Researcher: The target is a bacterial tyrosine-type recombinase/integrase, possibly just one domain of it, and the binder is an antibody Fv.

Target sequence: MKEDKRPVKSLTNTQIKKLLPASKPYQTLQIRILLVLGTGLRHGDIEASRISDIDFENSFVTTRSKKTRKSMGSRPVPIRIMEEVKKHVSVLDPKQERIFIDRFNRYRWDQIREILGLSDLKFHDLH

Starting Fv: VH: EVQLVESGGGLVQPGGSLRLSCAASGFSIDDDIIHWVRQAPGKGLEWVAYIWPEVDHTYYADSVKGRFTISADTSKNTAYLQMNSLRAEDTAVYYCARNNFDFNPAKDPLFLFHYWGQGTLVTVSS VL: DIQMTQSPSSLSASVGDRVTITCRASQSIYDDLAWYQQKPGKAPKLLIYSADNLQSGVPSRFSGSRSGTDFTLTISSLQPEDFATYYCQQGYSLSVTFGQGTKVEIK

Computed backbone of the complex, before any changes:
Amino acid sequence: MKEDKRPVKSLTNTQIKKLLPASKPYQTLQIRILLVLGTGLRHGDIEASRISDIDFENSFVTTRSKKTRKSMGSRPVPIRIMEEVKKHVSVLDPKQERIFIDRFNRYRWDQIREILGLSDLKFHDLH
Amino acid sequence: EVQLVESGGGLVQPGGSLRLSCAASGFSIDDDIIHWVRQAPGKGLEWVAYIWPEVDHTYYADSVKGRFTISADTSKNTAYLQMNSLRAEDTAVYYCARNNFDFNPAKDPLFLFHYWGQGTLVTVSS
Amino acid sequence: DIQMTQSPSSLSASVGDRVTITCRASQSIYDDLAWYQQKPGKAPKLLIYSADNLQSGVPSRFSGSRSGTDFTLTISSLQPEDFATYYCQQGYSLSVTFGQGTKVEIK
Repeated sequence: MKEDKRPVKSLTNTQIKKLLPASKPYQTLQIRILLVLGTGLRHGDIEASRISDIDFENSFVTTRSKKTRKSMGSRPVPIRIMEEVKKHVSVLDPKQERIFIDRFNRYRWDQIREILGLSDLKFHDLH
Repeated sequence: EVQLVESGGGLVQPGGSLRLSCAASGFSIDDDIIHWVRQAPGKGLEWVAYIWPEVDHTYYADSVKGRFTISADTSKNTAYLQMNSLRAEDTAVYYCARNNFDFNPAKDPLFLFHYWGQGTLVTVSS
Repeated sequence: DIQMTQSPSSLSASVGDRVTITCRASQSIYDDLAWYQQKPGKAPKLLIYSADNLQSGVPSRFSGSRSGTDFTLTISSLQPEDFATYYCQQGYSLSVTFGQGTKVEIK
């Protein structure tokens, strides 16, 4: 099947296979991508997520709404994604509460999209 | 120790072909972007092309599109620049160069040339 | 392509002088500007990345700054080993471009 060269809102398996290696140089962006793919959470909920919300042993993330600050329940995360998240968290300052303390790097996201030919894809669309 | 060693330069006639090699050691080219940058005698630096093997992505300067092909053999840890339809203006020292991803990734540019080879001379002359 | 206009093309200075080299981008490149030093017969060497970050092992007399699309490399006190050609390089677009170079000669 020939692919249409126009931008798409959802990713093919081939595009997902390339997105993760292309984000490797930007580790906190890669972990954001992994968490969205693994949990289905909105971007804002990922930004608000805490390290204490992660159950590494059982591979779950407990989510909280940024808007209401209430728990939204637990979501299973694929073991391979959780392994990468665990590696990232293991090198963070022990006192750090949130998974991410840096800003979402839209500039690097835009650069990766250009490399992969995904000009219509917004980070929110990874859902 | 990171090293890049270019080879394959030489004298070639206009319209001819030549293949350059960039042998890498101290890192895997599968994990990095390899660039070719050239410098004509007495002139400045001109970026030519890059390959990002892990992403299966290549990109070329307009001056070489359709004539040059960059490729990689990750089993040999070597990048290649196949140069066809060579012209006198392609005469230059050709460097391969490596982006450095060993890093603070929030700040570092994607296209930064920390490591360079010694260069290999290509002369296109009748 | 993003054009990088570098000036001056050459300059002569004495040991101890303050030297300033400028580079102007044809459009915004944010801070994605690097400076390289090249000595005759050698590959370029990275000095400054992300406009104002000094690469490890580079002497502190080198510095970079940005004002909009104008970028400056400064050598606060020129040394004999600083005789070289200097290039700026934008890394913002996929089509990487260099400035034309500035040759620094010792009087």

Numbering runs sequentially along each chain, not by an antibody scheme. Where is the site?

Modeller: It spans helical target residues K17, K18, P21, A22 and K24, loop residues P25 and Y26, and helical residues Y107, R108, Q111, I115 and L116. All structures and effects on binding here are computed, not measured.

Researcher: The starting Fv is our incumbent, the best design so far. If it acquires VH W52I, which way does binding move?

Modeller: Sharply downward, the predictions say. W52, in CDR-H2, rests against the target's A22, P25 and I115, bridging two parts of the site. With isoleucine, no reliable bound arrangement emerges. Presumably the smaller, branched side chain cannot cover the surface that the flat indole does.

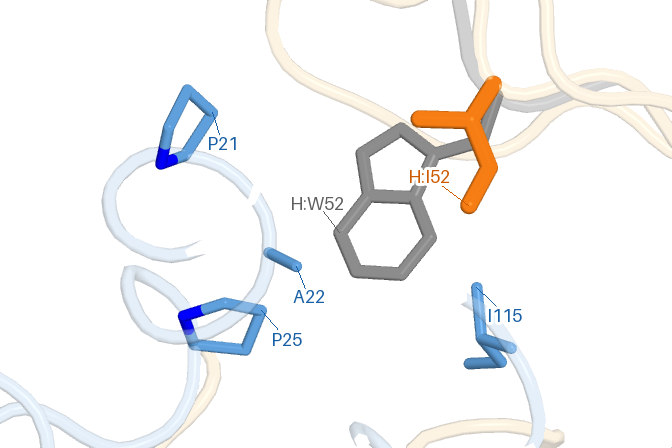
VH W52I laid onto the earlier pose near target P21, A22, P25 and I115, with the old side chain gray, the new one orange and the target's residues blue. The close-ups each come from a single predicted structure, whose polar contacts are dashed; the text follows the consensus of the predictions, so the two can differ.

Researcher: Is VL L94I a change to avoid or to adopt?

Modeller: To avoid, as predicted binding falls steeply. L94, in CDR-L3, lies against target E114 and I115, and the isoleucine design cannot be placed with confidence. The two side chains are equal in size and both hydrophobic, so shape is the likely issue. Isoleucine branches right beside the backbone, which may crowd or constrain the loop.

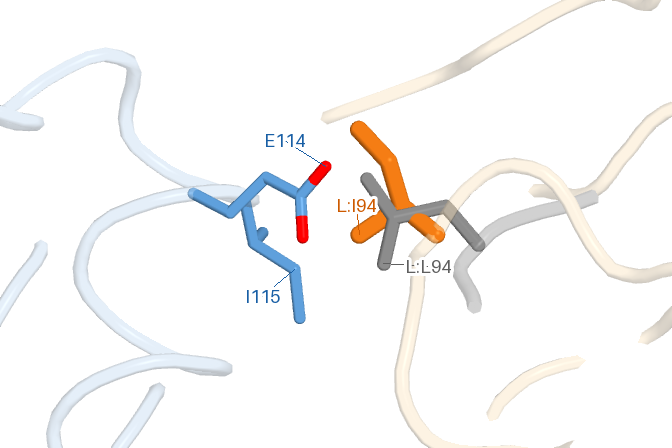
VL L94I beside target E114 and I115.

Researcher: Could VH D108I alter the strength of the interaction?

Modeller: Yes, it is predicted to strengthen it. In CDR-H3, D108 makes a backbone hydrogen bond to target R108, whereas I108 makes one to target Y26. The aspartate forms no salt bridge with that arginine, so its charge may be dispensable, and replacing it may let the loop settle toward Y26. This design becomes the incumbent.

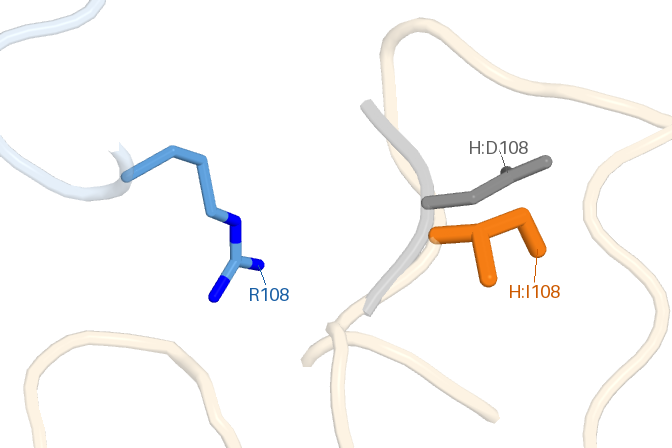
VH D108I beside target R108.

Researcher: Which better describes the VH L110Y design, stronger than the incumbent or weaker?

Modeller: Much weaker, as modelled. L110, also in CDR-H3, nestles among target P25, Y26 and Q111 and makes a backbone hydrogen bond to Y26. Tyrosine leaves the complex without a dependable pose. I infer that this spot suits a compact aliphatic group better than a long, rigid ring with a polar tip.

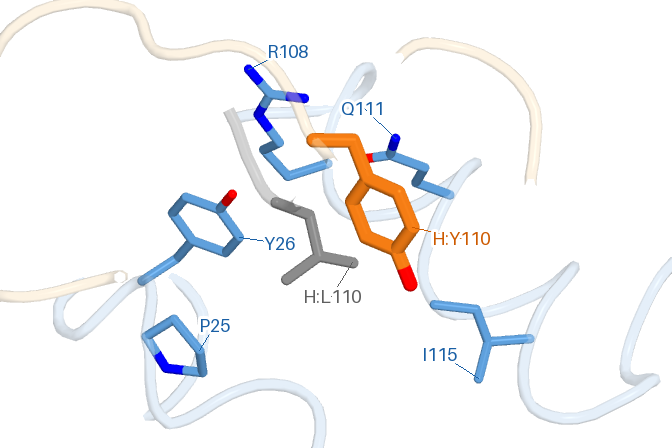
VH L110Y laid onto the earlier pose, with target P25, Y26, R108, Q111 and I115.

Researcher: Would you label VL L94A a gain, a loss or neutral?

Modeller: A predicted gain. Where leucine leans on target E114 and I115, alanine only grazes I115, and the contacts shift elsewhere too. VH V55 now packs against target K18, and both VH V55 and VH D56 make backbone hydrogen bonds to that lysine. Meanwhile, VH W52 leaves target I115, and VH H57 loses its hydrogen bond to the I115 backbone. The Fv seems to reseat itself toward K18, which may outweigh those losses. The incumbent now carries VH D108I and VL L94A.

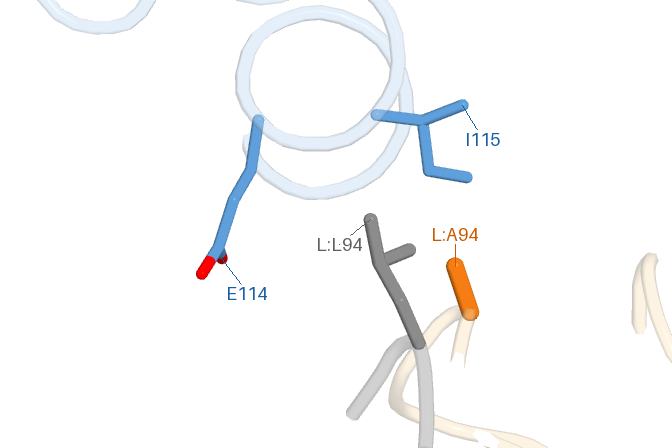
VL L94A beside target E114 and I115.

Researcher: Suppose the incumbent takes on VL Y92K. Where does binding go?

Modeller: Upward, in the prediction. In CDR-L3, tyrosine and lysine both pack against target Y107 and make a backbone hydrogen bond to target Q111, so the contacts do not explain the improvement. Lysine's long hydrocarbon stem can lie along an aromatic ring, which may be how it stands in for tyrosine. VL Y92K joins the incumbent.

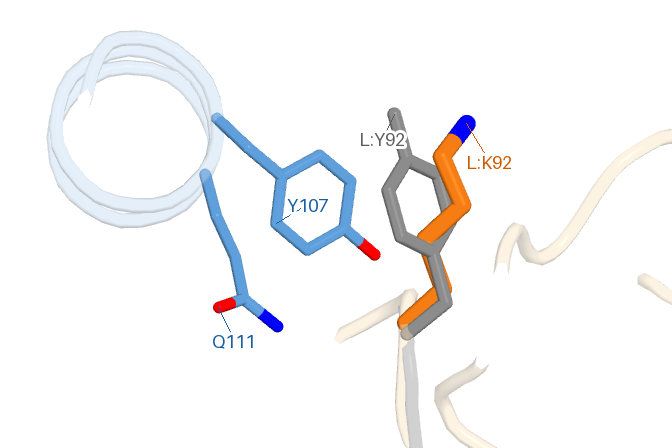
VL Y92K beside target Y107 and Q111.

Researcher: Should VL A94R be avoided, or is it worth having?

Modeller: Neither, since its predicted effect is neutral. Alanine hardly reaches target I115, while arginine packs against it and hydrogen bonds to its backbone. The cost of ordering a flexible, charged side chain may offset those contacts. Bulk alone evidently does not explain the isoleucine result, and branching near the backbone remains a plausible cause. The incumbent keeps alanine.

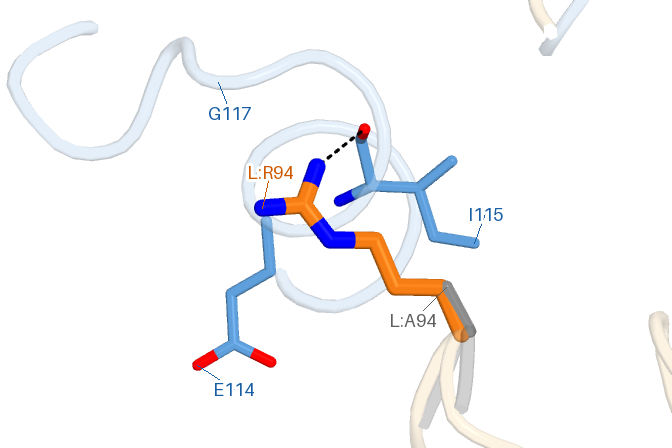
VL A94R beside target E114, I115 and G117.

Researcher: Could VH V55I shift the interaction either way?

Modeller: Yes, it is expected to weaken it. V55, in CDR-H2, fits against target K18, P21 and A22 and makes a backbone hydrogen bond to K18. Isoleucine still touches K18 and P21, but loses A22 and the hydrogen bond, and neighbouring VH D56 loses its bond to K18 too. The extra carbon probably holds the loop away from the helix. Valine stays.

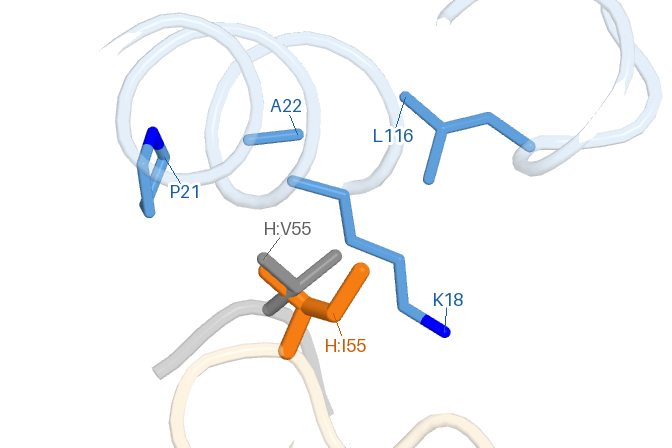
VH V55I beside target K18, P21, A22 and L116.

Researcher: Is the VH N99T design a stronger binder than the incumbent, or a weaker one?

Modeller: Neither, with computed binding about equal. At this position near the base of CDR-H3, neither asparagine nor threonine keeps up a contact with the target, so exchanging these small polar residues plausibly matters little. The incumbent stands.

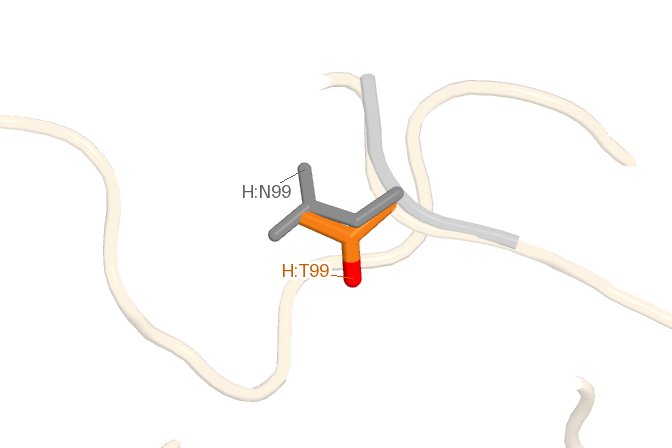
VH N99T, with no target residue close enough to be drawn.

Researcher: Gain, loss or neutral for VH V55Y?

Modeller: A large predicted loss. Valine sits closely against target K18, P21 and A22, with its backbone bonded to K18, while tyrosine yields no trustworthy bound structure. Taken with isoleucine, this suggests a tight space, where a little added bulk is costly and a whole ring far more so.

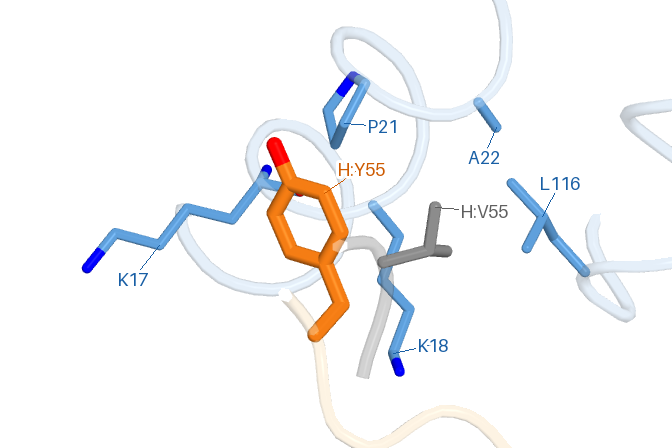
VH V55Y laid onto the earlier pose, with target K17, K18, P21, A22 and L116.

Researcher: If the incumbent acquires VH P105A, which direction does binding take?

Modeller: It stays roughly flat in the prediction. Neither proline nor alanine engages the target consistently from this part of CDR-H3. Proline restricts the backbone, but the loop apparently manages without that restraint. The change is not carried forward.

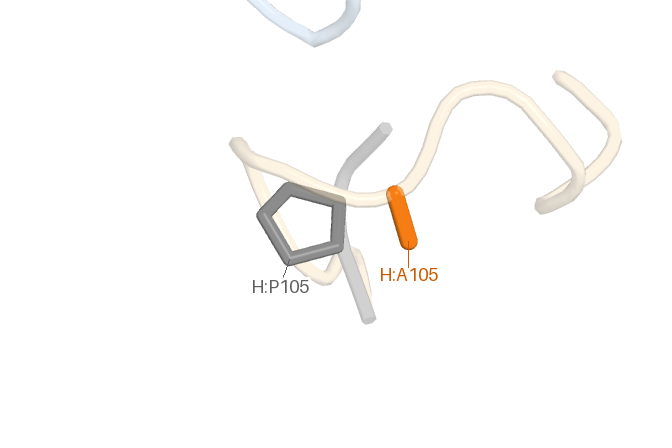
VH P105A, with the old binder laid onto the new pose and no target residue close enough to be drawn.

Researcher: Should we avoid VH F101G or take it up?

Modeller: There is no strong case for either, as modelled binding is about the same. F101, in CDR-H3, rests on target P25, and glycine gives up that contact. Elsewhere, VH I108 gains packing against target Y26, and VL I29 gains a backbone hydrogen bond to target Y107. These may compensate, or the ring may contribute little to begin with. The incumbent keeps phenylalanine.

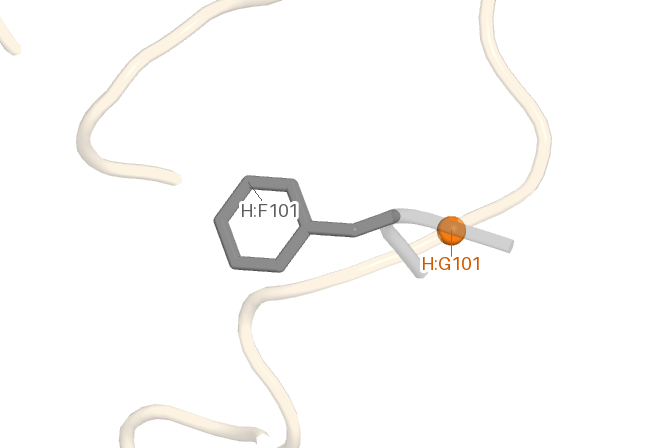
VH F101G, with the old binder laid onto the new pose and no target residue close enough to be drawn.

Researcher: Could VL Y30W weaken or strengthen the interaction?

Modeller: Probably neither, since predicted binding stays similar. Y30, in CDR-L1, lies against target Y107, and tryptophan does likewise. Either ring seems to serve, and the larger one finds no new partner. Tyrosine remains.

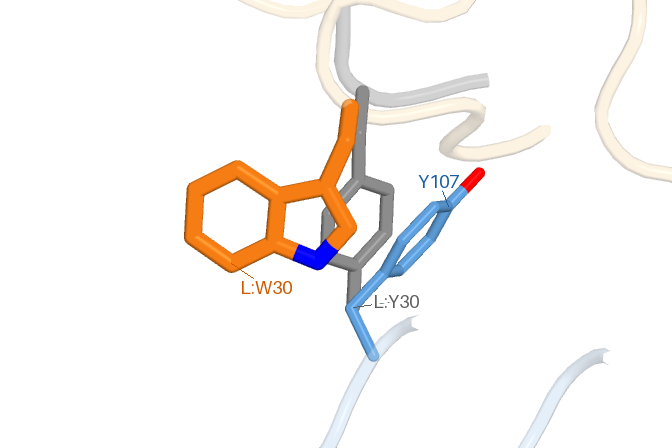
VL Y30W beside target Y107.

Researcher: And the VH F101L design, stronger or weaker?

Modeller: Neither, it is predicted to bind equivalently. Leucine preserves phenylalanine's packing against target P25. Since glycine is tolerated too, this position appears to ask little of its side chain. The incumbent is unchanged.

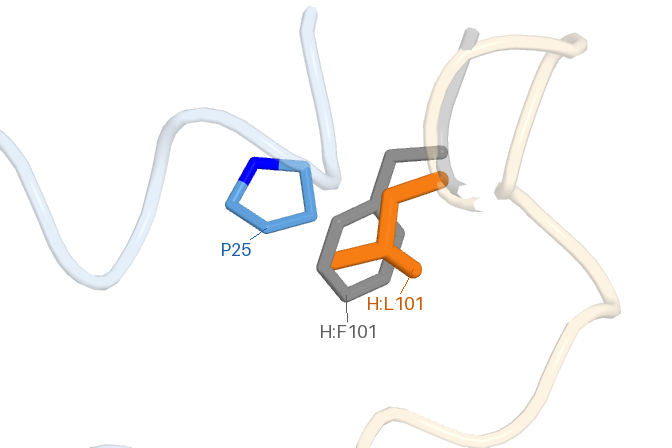
VH F101L beside target P25.

Researcher: Which design comes out best overall?

Modeller: The one with VH D108I and VL Y92K/L94A. It is predicted to bind far better than the starting Fv, with moderate confidence in the modelled interface.

Final Fv: VH: EVQLVESGGGLVQPGGSLRLSCAASGFSIDDDIIHWVRQAPGKGLEWVAYIWPEVDHTYYADSVKGRFTISADTSKNTAYLQMNSLRAEDTAVYYCARNNFDFNPAKIPLFLFHYWGQGTLVTVSS VL: DIQMTQSPSSLSASVGDRVTITCRASQSIYDDLAWYQQKPGKAPKLLIYSADNLQSGVPSRFSGSRSGTDFTLTISSLQPEDFATYYCQQGKSASVTFGQGTKVEIK

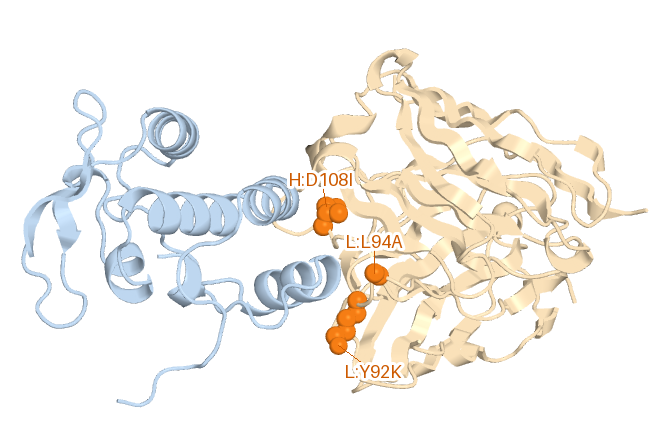
The whole final complex, with the target pale blue, the binder pale orange and the side chains that differ from the start as orange spheres.

Researcher: What does this target want from a binder?

Modeller: The predictions favor a close fit of CDR-H2 against target K18, P21 and A22, with tryptophan at VH 52, compact valine at VH 55, and backbone hydrogen bonds from VH V55 and D56 to K18. In CDR-H3 they favor isoleucine over aspartate at VH 108 and leucine at VH 110, both making backbone bonds to target Y26. In CDR-L3 they favor lysine at VL 92, against target Y107 and Q111, and alanine or arginine at VL 94.

Other modelled contacts are untested by any change. VH E54 forms a salt bridge with target K24, and VL D32 forms one with target R108 while also engaging Y107. VH H57 and F111 pack against target I115, and VL G91 makes a backbone bond to target Q111.

VH 99, 101 and 105 tolerate the replacements tried, and VL 30 accepts tyrosine or tryptophan. The predictions argue against isoleucine at VH 52 or VL 94, tyrosine at VH 110, and side chains bulkier than valine at VH 55.